Scientist: The target is an enamine/imine deaminase from Pseudomonadota: MIRRHARTPIMHRVVEHNGVLYFGGIVADDRSLSMKGQTAQILAKVGKLLEENGSDKGKVLAATLYITDMALKDEMNAAWTEWFGAEDLPTRATIGVADLGPDTLIEVVVTAARG

The starting binder is a nanobody: QVQLQESGGGLVQPGGSLRLSCAASGFTIGDYNTYWVRQAPEKGLEWVSTIRKGSGRTYYKDSVKGRFTVSRDNAKNTLYLQMNSLKPEDAAQYYCAKVTGRRVSDGDSGLKYLYRGQGTQVTVSS

The two are predicted to dock like this:
Amino acid sequence: MIRRHARTPIMHRVVEHNGVLYFGGIVADDRSLSMKGQTAQILAKVGKLLEENGSDKGKVLAATLYITDMALKDEMNAAWTEWFGAEDLPTRATIGVADLGPDTLIEVVVTAARG
Amino acid sequence: QVQLQESGGGLVQPGGSLRLSCAASGFTIGDYNTYWVRQAPEKGLEWVSTIRKGSGRTYYKDSVKGRFTVSRDNAKNTLYLQMNSLKPEDAAQYYCAKVTGRRVSDGDSGLKYLYRGQGTQVTVSS
């Protein structure tokens, strides 16, 4: 059974099927932050979404990161590895994109196991 | 032909200041994100600051924030780094850099495929 949560006019922010949670893209709320700051804020939002849906950072399976400036990737990685720790790192791809809107340096799409 | 020529390095005491310049040719400096990066002896390349194309919004590594200021003069096609309150850990070869458009794999440093000039040396000693 497919379950859909957090409806918007154009998407659901969370879809669940067969014990897997699919989250919509997440960006920082404070776009004045550096790459490290925006990444940290995204991960805090991911942590909250995981908890609200019966999951945790140890159950994150995959992440796709869209960034507007590859020169800032190492600053992103600093926040990423600090938050996950070595044991909980998911699979990952980082993709350079032309634009994510004003001052948005990063957007993250996460898939996690539930339960 | 893209060229970047850094200058303005030198020897300063702790707490001193330097202003680095980077003359660009072969491209319009305001049309690309441009960077200052540095390399200390026996260390990898480290990002220091960005100035974004168009808007000129600036970003800094946390350890230099408040002490360094990146700026750009589009009329002179030149990038600058004002470095104040210099510390021994700031000693390095400093480079200005430009994106090349080459893909960076997730296993690689984000700095791997930047086009850099030859650099200018900053030495901080008491």
């Amino acid at each position: 059974m497919i379950r859909r949560h957090a409806r918007t006019p154009i998407m659901h922010r969370v879809v669940e099927h067969n014990g897997v949670l699919y989250f919509g893209g997440i960006v920082a709320d404070d776009r004045s932050l550096s790459m490290k700051g925006q990444t940290a804020q995204i991960l805090a939002k991911v942590g909250k979404l995981l908890e609200e849906n019966g999951s945790d950072k140890g159950k994150v399976l995959a992440a796709t990161l869209y960034i507007t400036d590859m020169a800032l990737k190492d600053e992103m990685n600093a926040a990423w590895t600090e938050w996950f720790g070595a044991e909980d790192l998911p699979t990952r791809a980082t993709i350079g994109v032309a634009d994510l809107g004003p001052d948005t340096l990063i957007e993250v799409v996460v898939t996690a196991a539930r339960g | 032909q893209v060229q970047l020529q850094e200058s303005g390095g030198g020897l300063v005491q702790p707490g001193g200041s330097l202003r680095l310049s980077c003359a660009a040719s072969g491209f319009t400096i305001g049309d690309y994100n441009t960077y200052w990066v540095r390399q200390a002896p026996e260390k990898g390349l480290e990002w220091v600051s960005t100035i974004r194309k168009g808007s000129g919004r600036t970003y800094y590594k946390d350890s230099v924030k408040g002490r360094f200021t990146v700026s750009r003069d589009n009329a002179k096609n030149t990038l600058y780094l004002q470095m104040n309150s210099l510390k021994p850990e700031d000693a390095a070869q400093y480079y200005c850099a430009k994106v090349t458009g080459r893909r960076v794999s997730d296993g690689d440093s984000g700095l791997k495929y930047l086009y850099r000039g030859q650099g200018t040396q900053v030495t901080v000693s008491s």

Where do they meet?

Colleague: Structures and outcomes here are all computed, with each effect judged by a model's interface score and nothing measured in a lab. Numbering is sequential along each chain, with no antibody scheme.

The site centers on the target's stretch from D69 to E75, which is mostly helical and mixes charged and nonpolar side chains. The binder's CDR3 lies against it and reaches a strand at target R92 to T94. CDR1 and the framework also touch the stretch, while CDR2 meets a loop carrying target D103 and L105.

Scientist: With the starting design as the template, what does Y59->W do?

Colleague: Binder Y59, in CDR2, rests against target L105. The substitution is predicted to be tolerated, with about the same rank, so the template stays. Tryptophan also rests on L105, suggesting that either ring can cover this leucine. Elsewhere, binder D106 loses its packing with target A93.

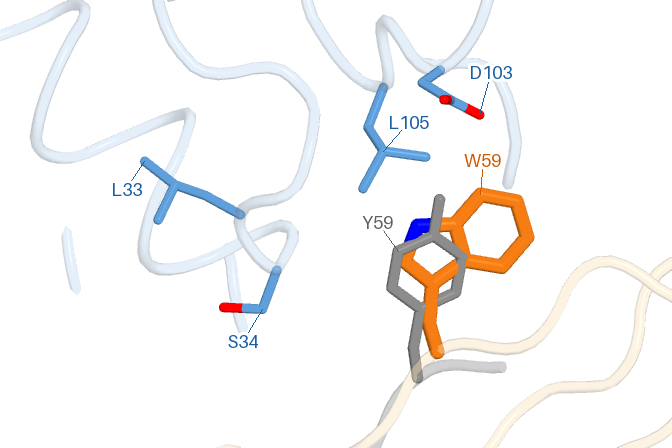
Y59->W near target S34, D103 and L105, with the old side chain gray, the new one orange and target residues blue. The close-ups each come from a single predicted structure, whose polar contacts are dashed; the description keeps to bonds found in a majority of the models.

Scientist: What about S109->Y, G110->R and L114->F together?

Colleague: In CDR3, S109 and the backbone of G110 hydrogen-bond to target D74, and L114 touches target A71. The candidate ranks far lower and has no reliable pose. All three side chains grow, so crowding against the helix is plausible, though none can be singled out.

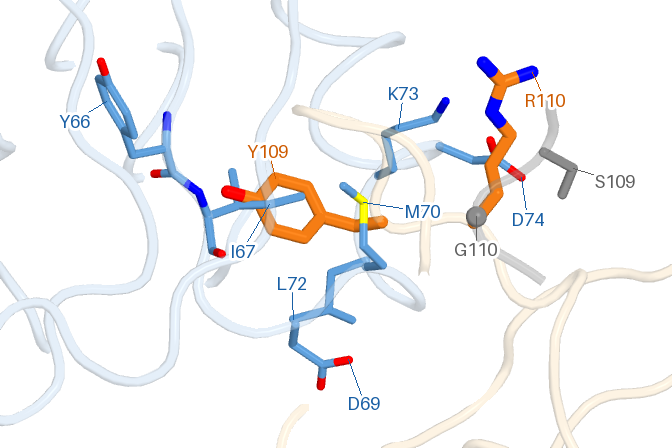
S109->Y and G110->R laid onto the template's pose, near target M70, K73 and D74.

Scientist: And D106->P, D108->N and S109->N?

Colleague: Binder D106 forms salt bridges with target K73 and R92 and hydrogen-bonds to T94. The backbone of binder D108 bonds to target K73, and S109 to target D74. Predicted affinity falls, and the placement is uncertain. Losing the carboxylate between two positive residues could matter, but so could either asparagine.

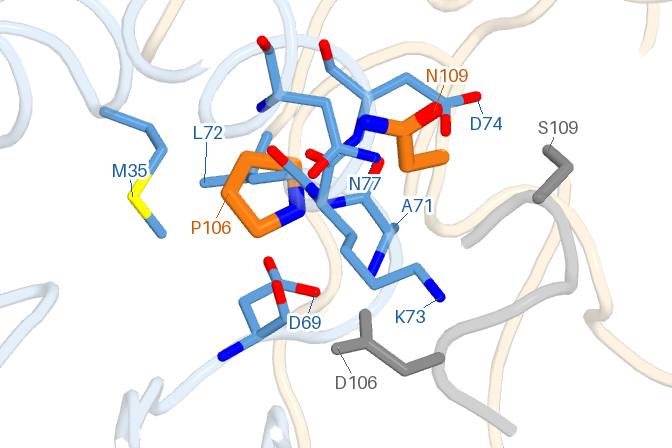
D106->P and S109->N laid onto the template's pose, near target K73, D74 and N77.

Scientist: How does N33->L fare with Y59->N?

Colleague: N33, in CDR1, only grazes target T68 and D69, while Y59 covers target L105. This candidate is predicted to bind more weakly, with no dependable contacts to inspect. A small polar asparagine probably covers leucine poorly, although N33->L may share the blame.

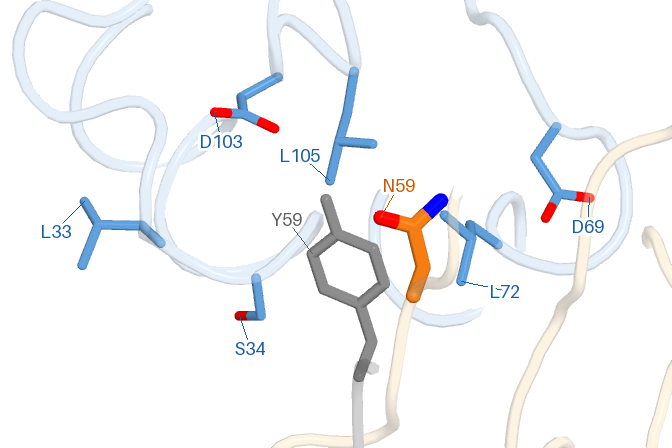
Y59->N with target S34, L72, D103 and L105.

Scientist: Suppose the only substitution is Y59->F.

Colleague: That keeps the ring that meets target L105 and removes its hydroxyl. The candidate ranks lower and cannot be placed with confidence. The tyrosine shows no hydrogen bond to the target, so the contacts don't explain the drop, but an aromatic ring alone seems insufficient.

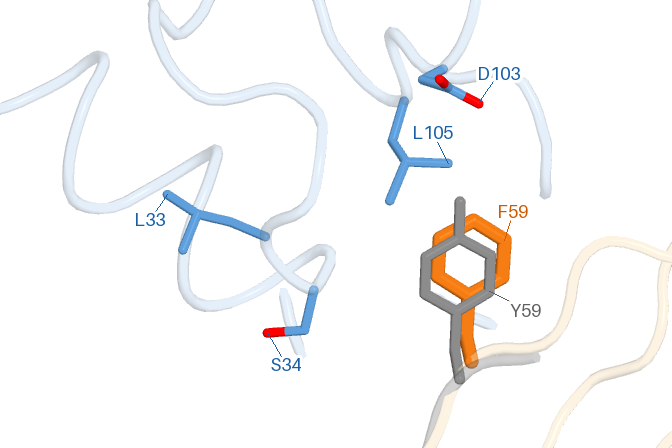
Y59->F with target L33, S34, D103 and L105.

Scientist: What happens with G54->D?

Colleague: G54 sits in CDR2 without a consistent target contact. The rank is essentially unchanged, and the substitution is not kept. Aspartate finds no partner either, which may be why it is tolerated, although binder Y59 now also touches target S34.

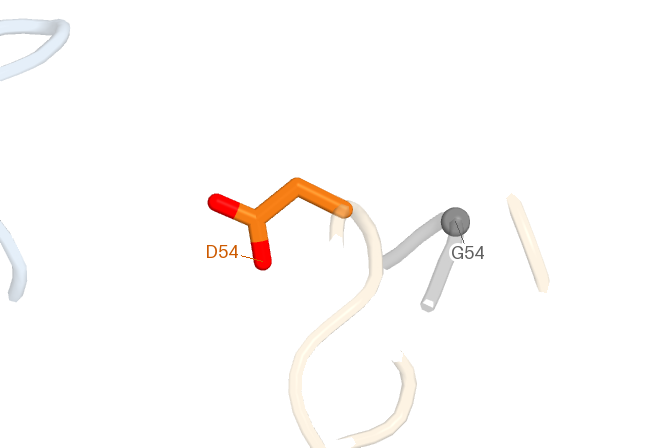
G54->D, with no target residue near enough to draw.

Scientist: And S109->N by itself?

Colleague: This replaces the serine that hydrogen-bonds to target D74. Predicted affinity falls sharply, and no clear pose emerges. Asparagine can form hydrogen bonds too, so the position probably depends on serine's small size or exact geometry.

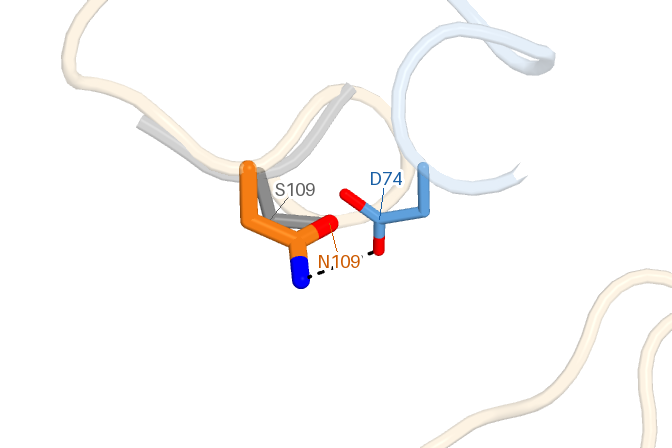
S109->N beside target D74.

Scientist: What if S109->N comes with D31->S and R52->L?

Colleague: Binder D31, in CDR1, has no stable contact. R52, in CDR2, brushes target T68, D69 and L105, and S109 has its bond to target D74. The candidate is inferior to the template by the score. S109->N could account for that, but without a trustworthy pose it is unclear why the loss is milder than with that substitution alone.

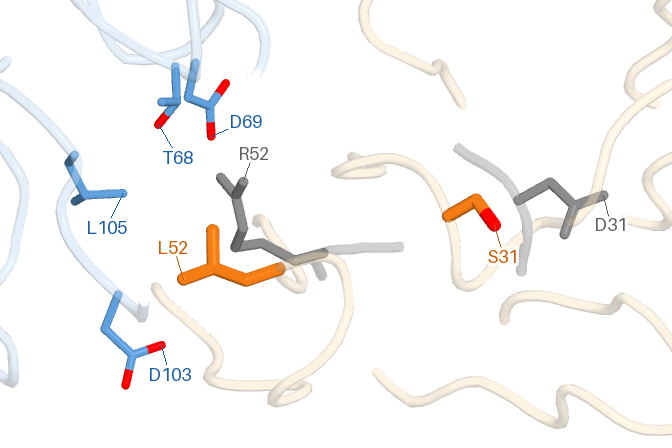
R52->L and D31->S with target T68, D69, D103 and L105.

Scientist: How about V104->L with K112->E?

Colleague: Both are in CDR3, where V104 leans on target M70 and K112 has no regular partner. The pair is predicted to be damaging, and its pose is unresolved. Leucine may fit the methionine less well, or the charge reversal may be unfavorable near an acidic stretch of the target.

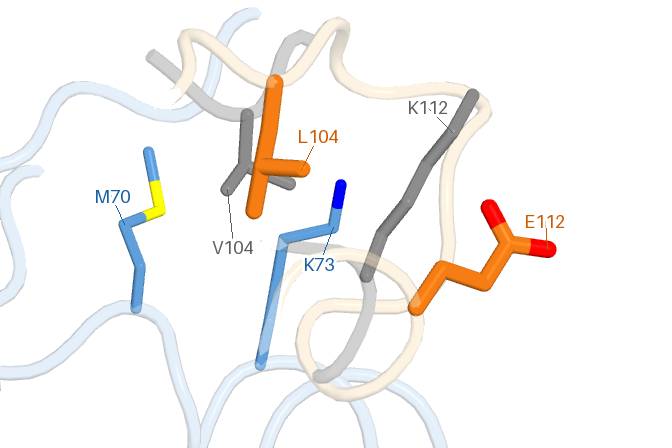
V104->L and K112->E with target M70 and K73.

Scientist: What does G107->E do?

Colleague: G107, in CDR3, makes only glancing contact with target K73. The candidate is predicted to bind more tightly and becomes the template. Glutamate makes no lasting target contact, so the contacts leave the gain unexplained. It might restrict the loop's flexibility or add distant attraction to target K73 and R92.

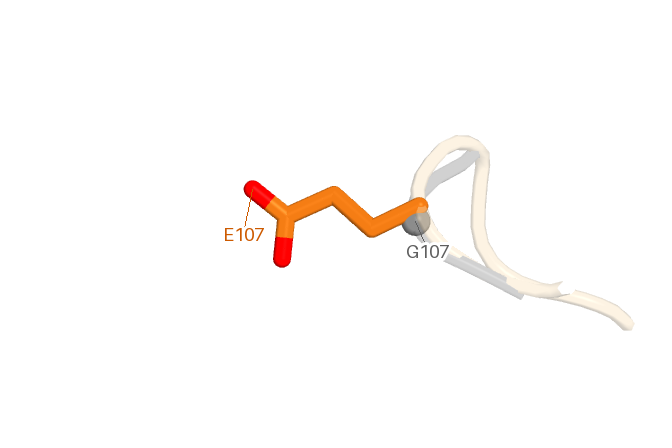
G107->E, with no target residue close enough to show.

Scientist: On that template, what comes of R52->V with Y59->W?

Colleague: Here binder R52 skims target T68 and D69, and Y59 still lies on target L105. The candidate ranks higher, and both substitutions are carried forward. V52 has no persistent contact, while W59 spreads across target S34, D103 and L105. Binder D106 loses its bond to the backbone of target T94.

Broader packing could explain the gain, yet Y59->W alone makes little difference in the starting design. Perhaps removing the long arginine lets the indole settle, though E107 is also new since that comparison.

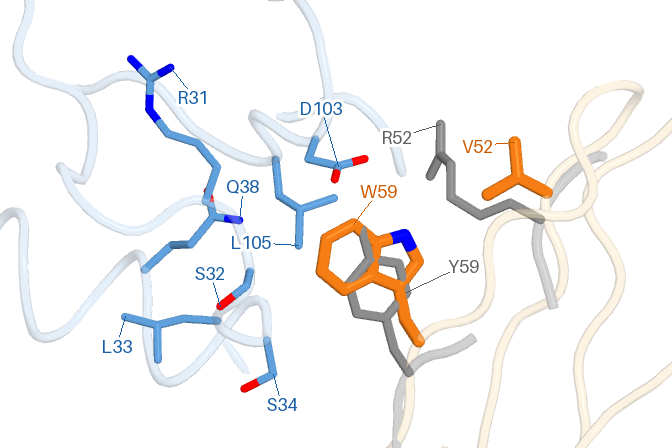
Y59->W and R52->V with target S34, Q38, D103 and L105.

Scientist: And W59->N together with S109->W?

Colleague: These replace the ring on target S34, D103 and L105 and the serine bonded to target D74. The candidate is predicted to bind far more weakly, with no credible pose. It probably strips packing from one place while crowding another, but the effects cannot be separated.

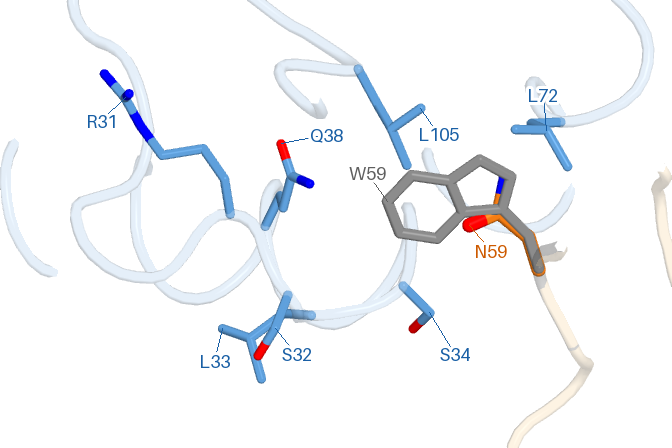
W59->N laid onto the template's pose, near target S34, L72 and L105.

Scientist: What about Y35->W and G110->T?

Colleague: Y35, in CDR1, hydrogen-bonds to target D69 and sits against D69 and A71. The backbone of binder G110 bonds to target D74. This pair ranks much lower, and its placement is unreliable. Tryptophan lacks the tyrosine hydroxyl, and threonine may distort a backbone shape that suits glycine. Either could be responsible.

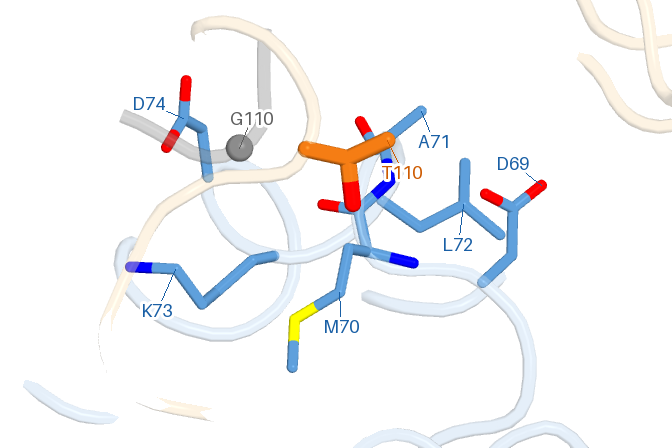
G110->T laid onto the template's pose, near target A71, K73 and D74.

Scientist: How do R57->T and S109->T fare?

Colleague: R57, in CDR2, lies against target D103 and forms a salt bridge with it, while S109 bonds to target D74. Predicted affinity falls steeply, leaving no firm pose. Threonine cannot supply the salt bridge at 57. At 109 it keeps a hydroxyl but adds a methyl that may not fit.

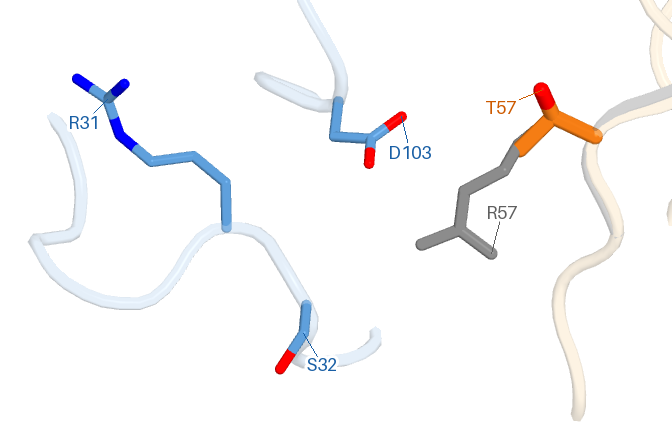
R57->T laid onto the template's pose, near target R31, S32 and D103.

Scientist: What of G54->D, V99->S and D108->E?

Colleague: Neither G54 nor CDR3's V99 holds a target contact, and D108 bonds through its backbone to target K73. The candidate is superior by the score and becomes the template. D54 and S99 still have no stable partners, and E108 keeps the backbone bond. Binder D106 regains its bond to the backbone of target T94 and packs against that residue. A subtle reseating of CDR3 may be the reason, but no single substitution can take the credit.

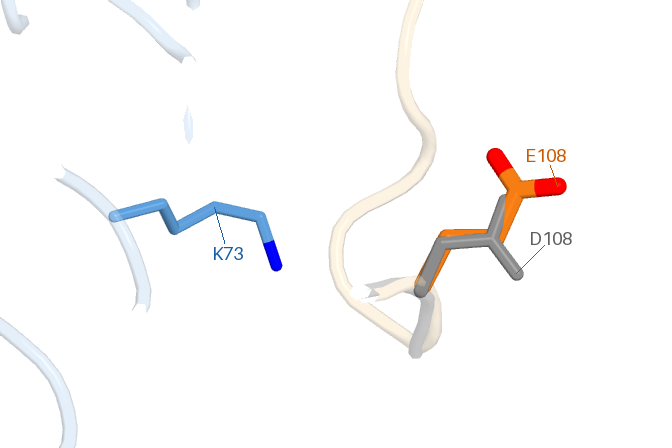
D108->E beside target K73.

Scientist: What does R57->D do there?

Colleague: It reverses the charge of the arginine paired with target D103. The substitution is predicted to be severely damaging. There is no secure pose to examine, but the likely cause is that a salt bridge gives way to repulsion between two carboxylates.

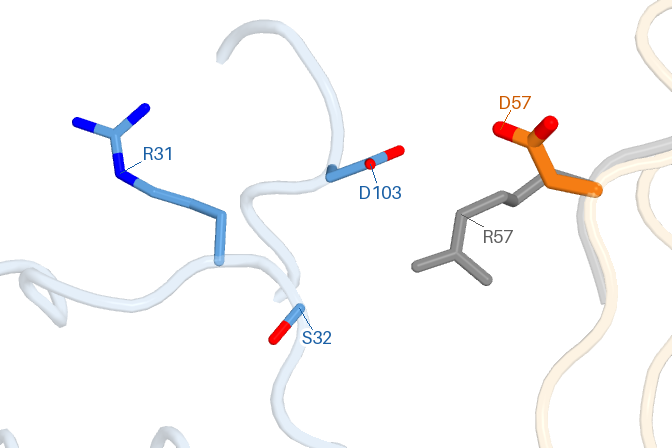
R57->D laid onto the template's pose, near target R31, S32 and D103.

Scientist: And W59->Y?

Colleague: That restores the starting residue where tryptophan spans target S34, D103 and L105. The candidate ranks far lower, so W59 stays. Tyrosine reaches only L105, and binder D62 loses a hydrogen bond to target S34, although binder S105 gains a backbone bond to target K73. This isolates position 59 and suggests that the larger ring's reach matters in this template, even though the two residues rank alike in the starting design.

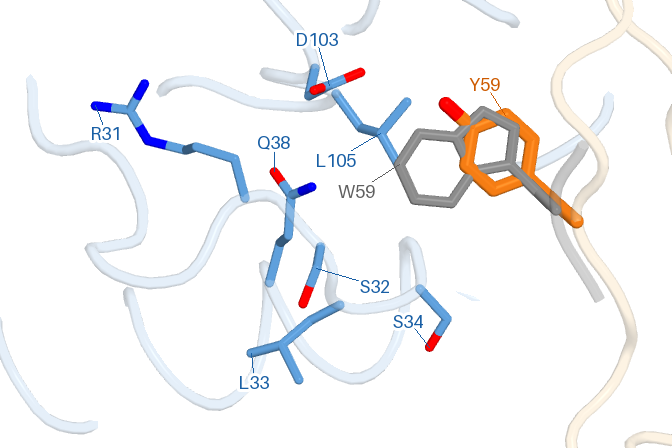
W59->Y with target S34, Q38, D103 and L105.

Scientist: Which design is best overall?

Colleague: The one carrying R52->V, G54->D, Y59->W, V99->S, G107->E and D108->E. It ranks far higher than the start, and its predicted interface is moderately confident.

Its sequence is: QVQLQESGGGLVQPGGSLRLSCAASGFTIGDYNTYWVRQAPEKGLEWVSTIVKDSGRTWYKDSVKGRFTVSRDNAKNTLYLQMNSLKPEDAAQYYCAKSTGRRVSDEESGLKYLYRGQGTQVTVSS

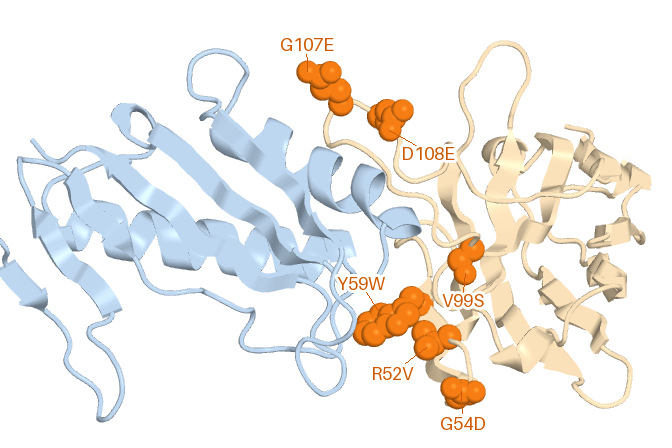
The final complex, with the target pale blue, the binder pale orange and side chains that differ from the start as orange spheres.

Scientist: So what does this target want from a binder?

Colleague: The predictions favor complementary charges and a close fit along the helix. The clearest evidence, from single substitutions, supports a positive R57 facing target D103, a small S109 bonding to target D74, and, in the final sequence context, a broad W59 across target S34, D103 and L105.

The modelled interface also uses an acidic D106 against target K73, R92 and T94, Y35 at target D69, the G110 backbone at target D74, and nonpolar V104 and L114 on target M70 and A71. Those change only in combinations, so their individual needs are less certain. Binder W47 on target L72 and E75, K61 paired with target E75, and L111 on target A71 are untested.

The predictions argue against an acid at 57, asparagine or phenylalanine at 59, and larger residues at 109 and possibly 110. They leave more freedom where a side chain has little target contact, as at 54 and 107, and they favor revisiting a neutral substitution once its surroundings have changed.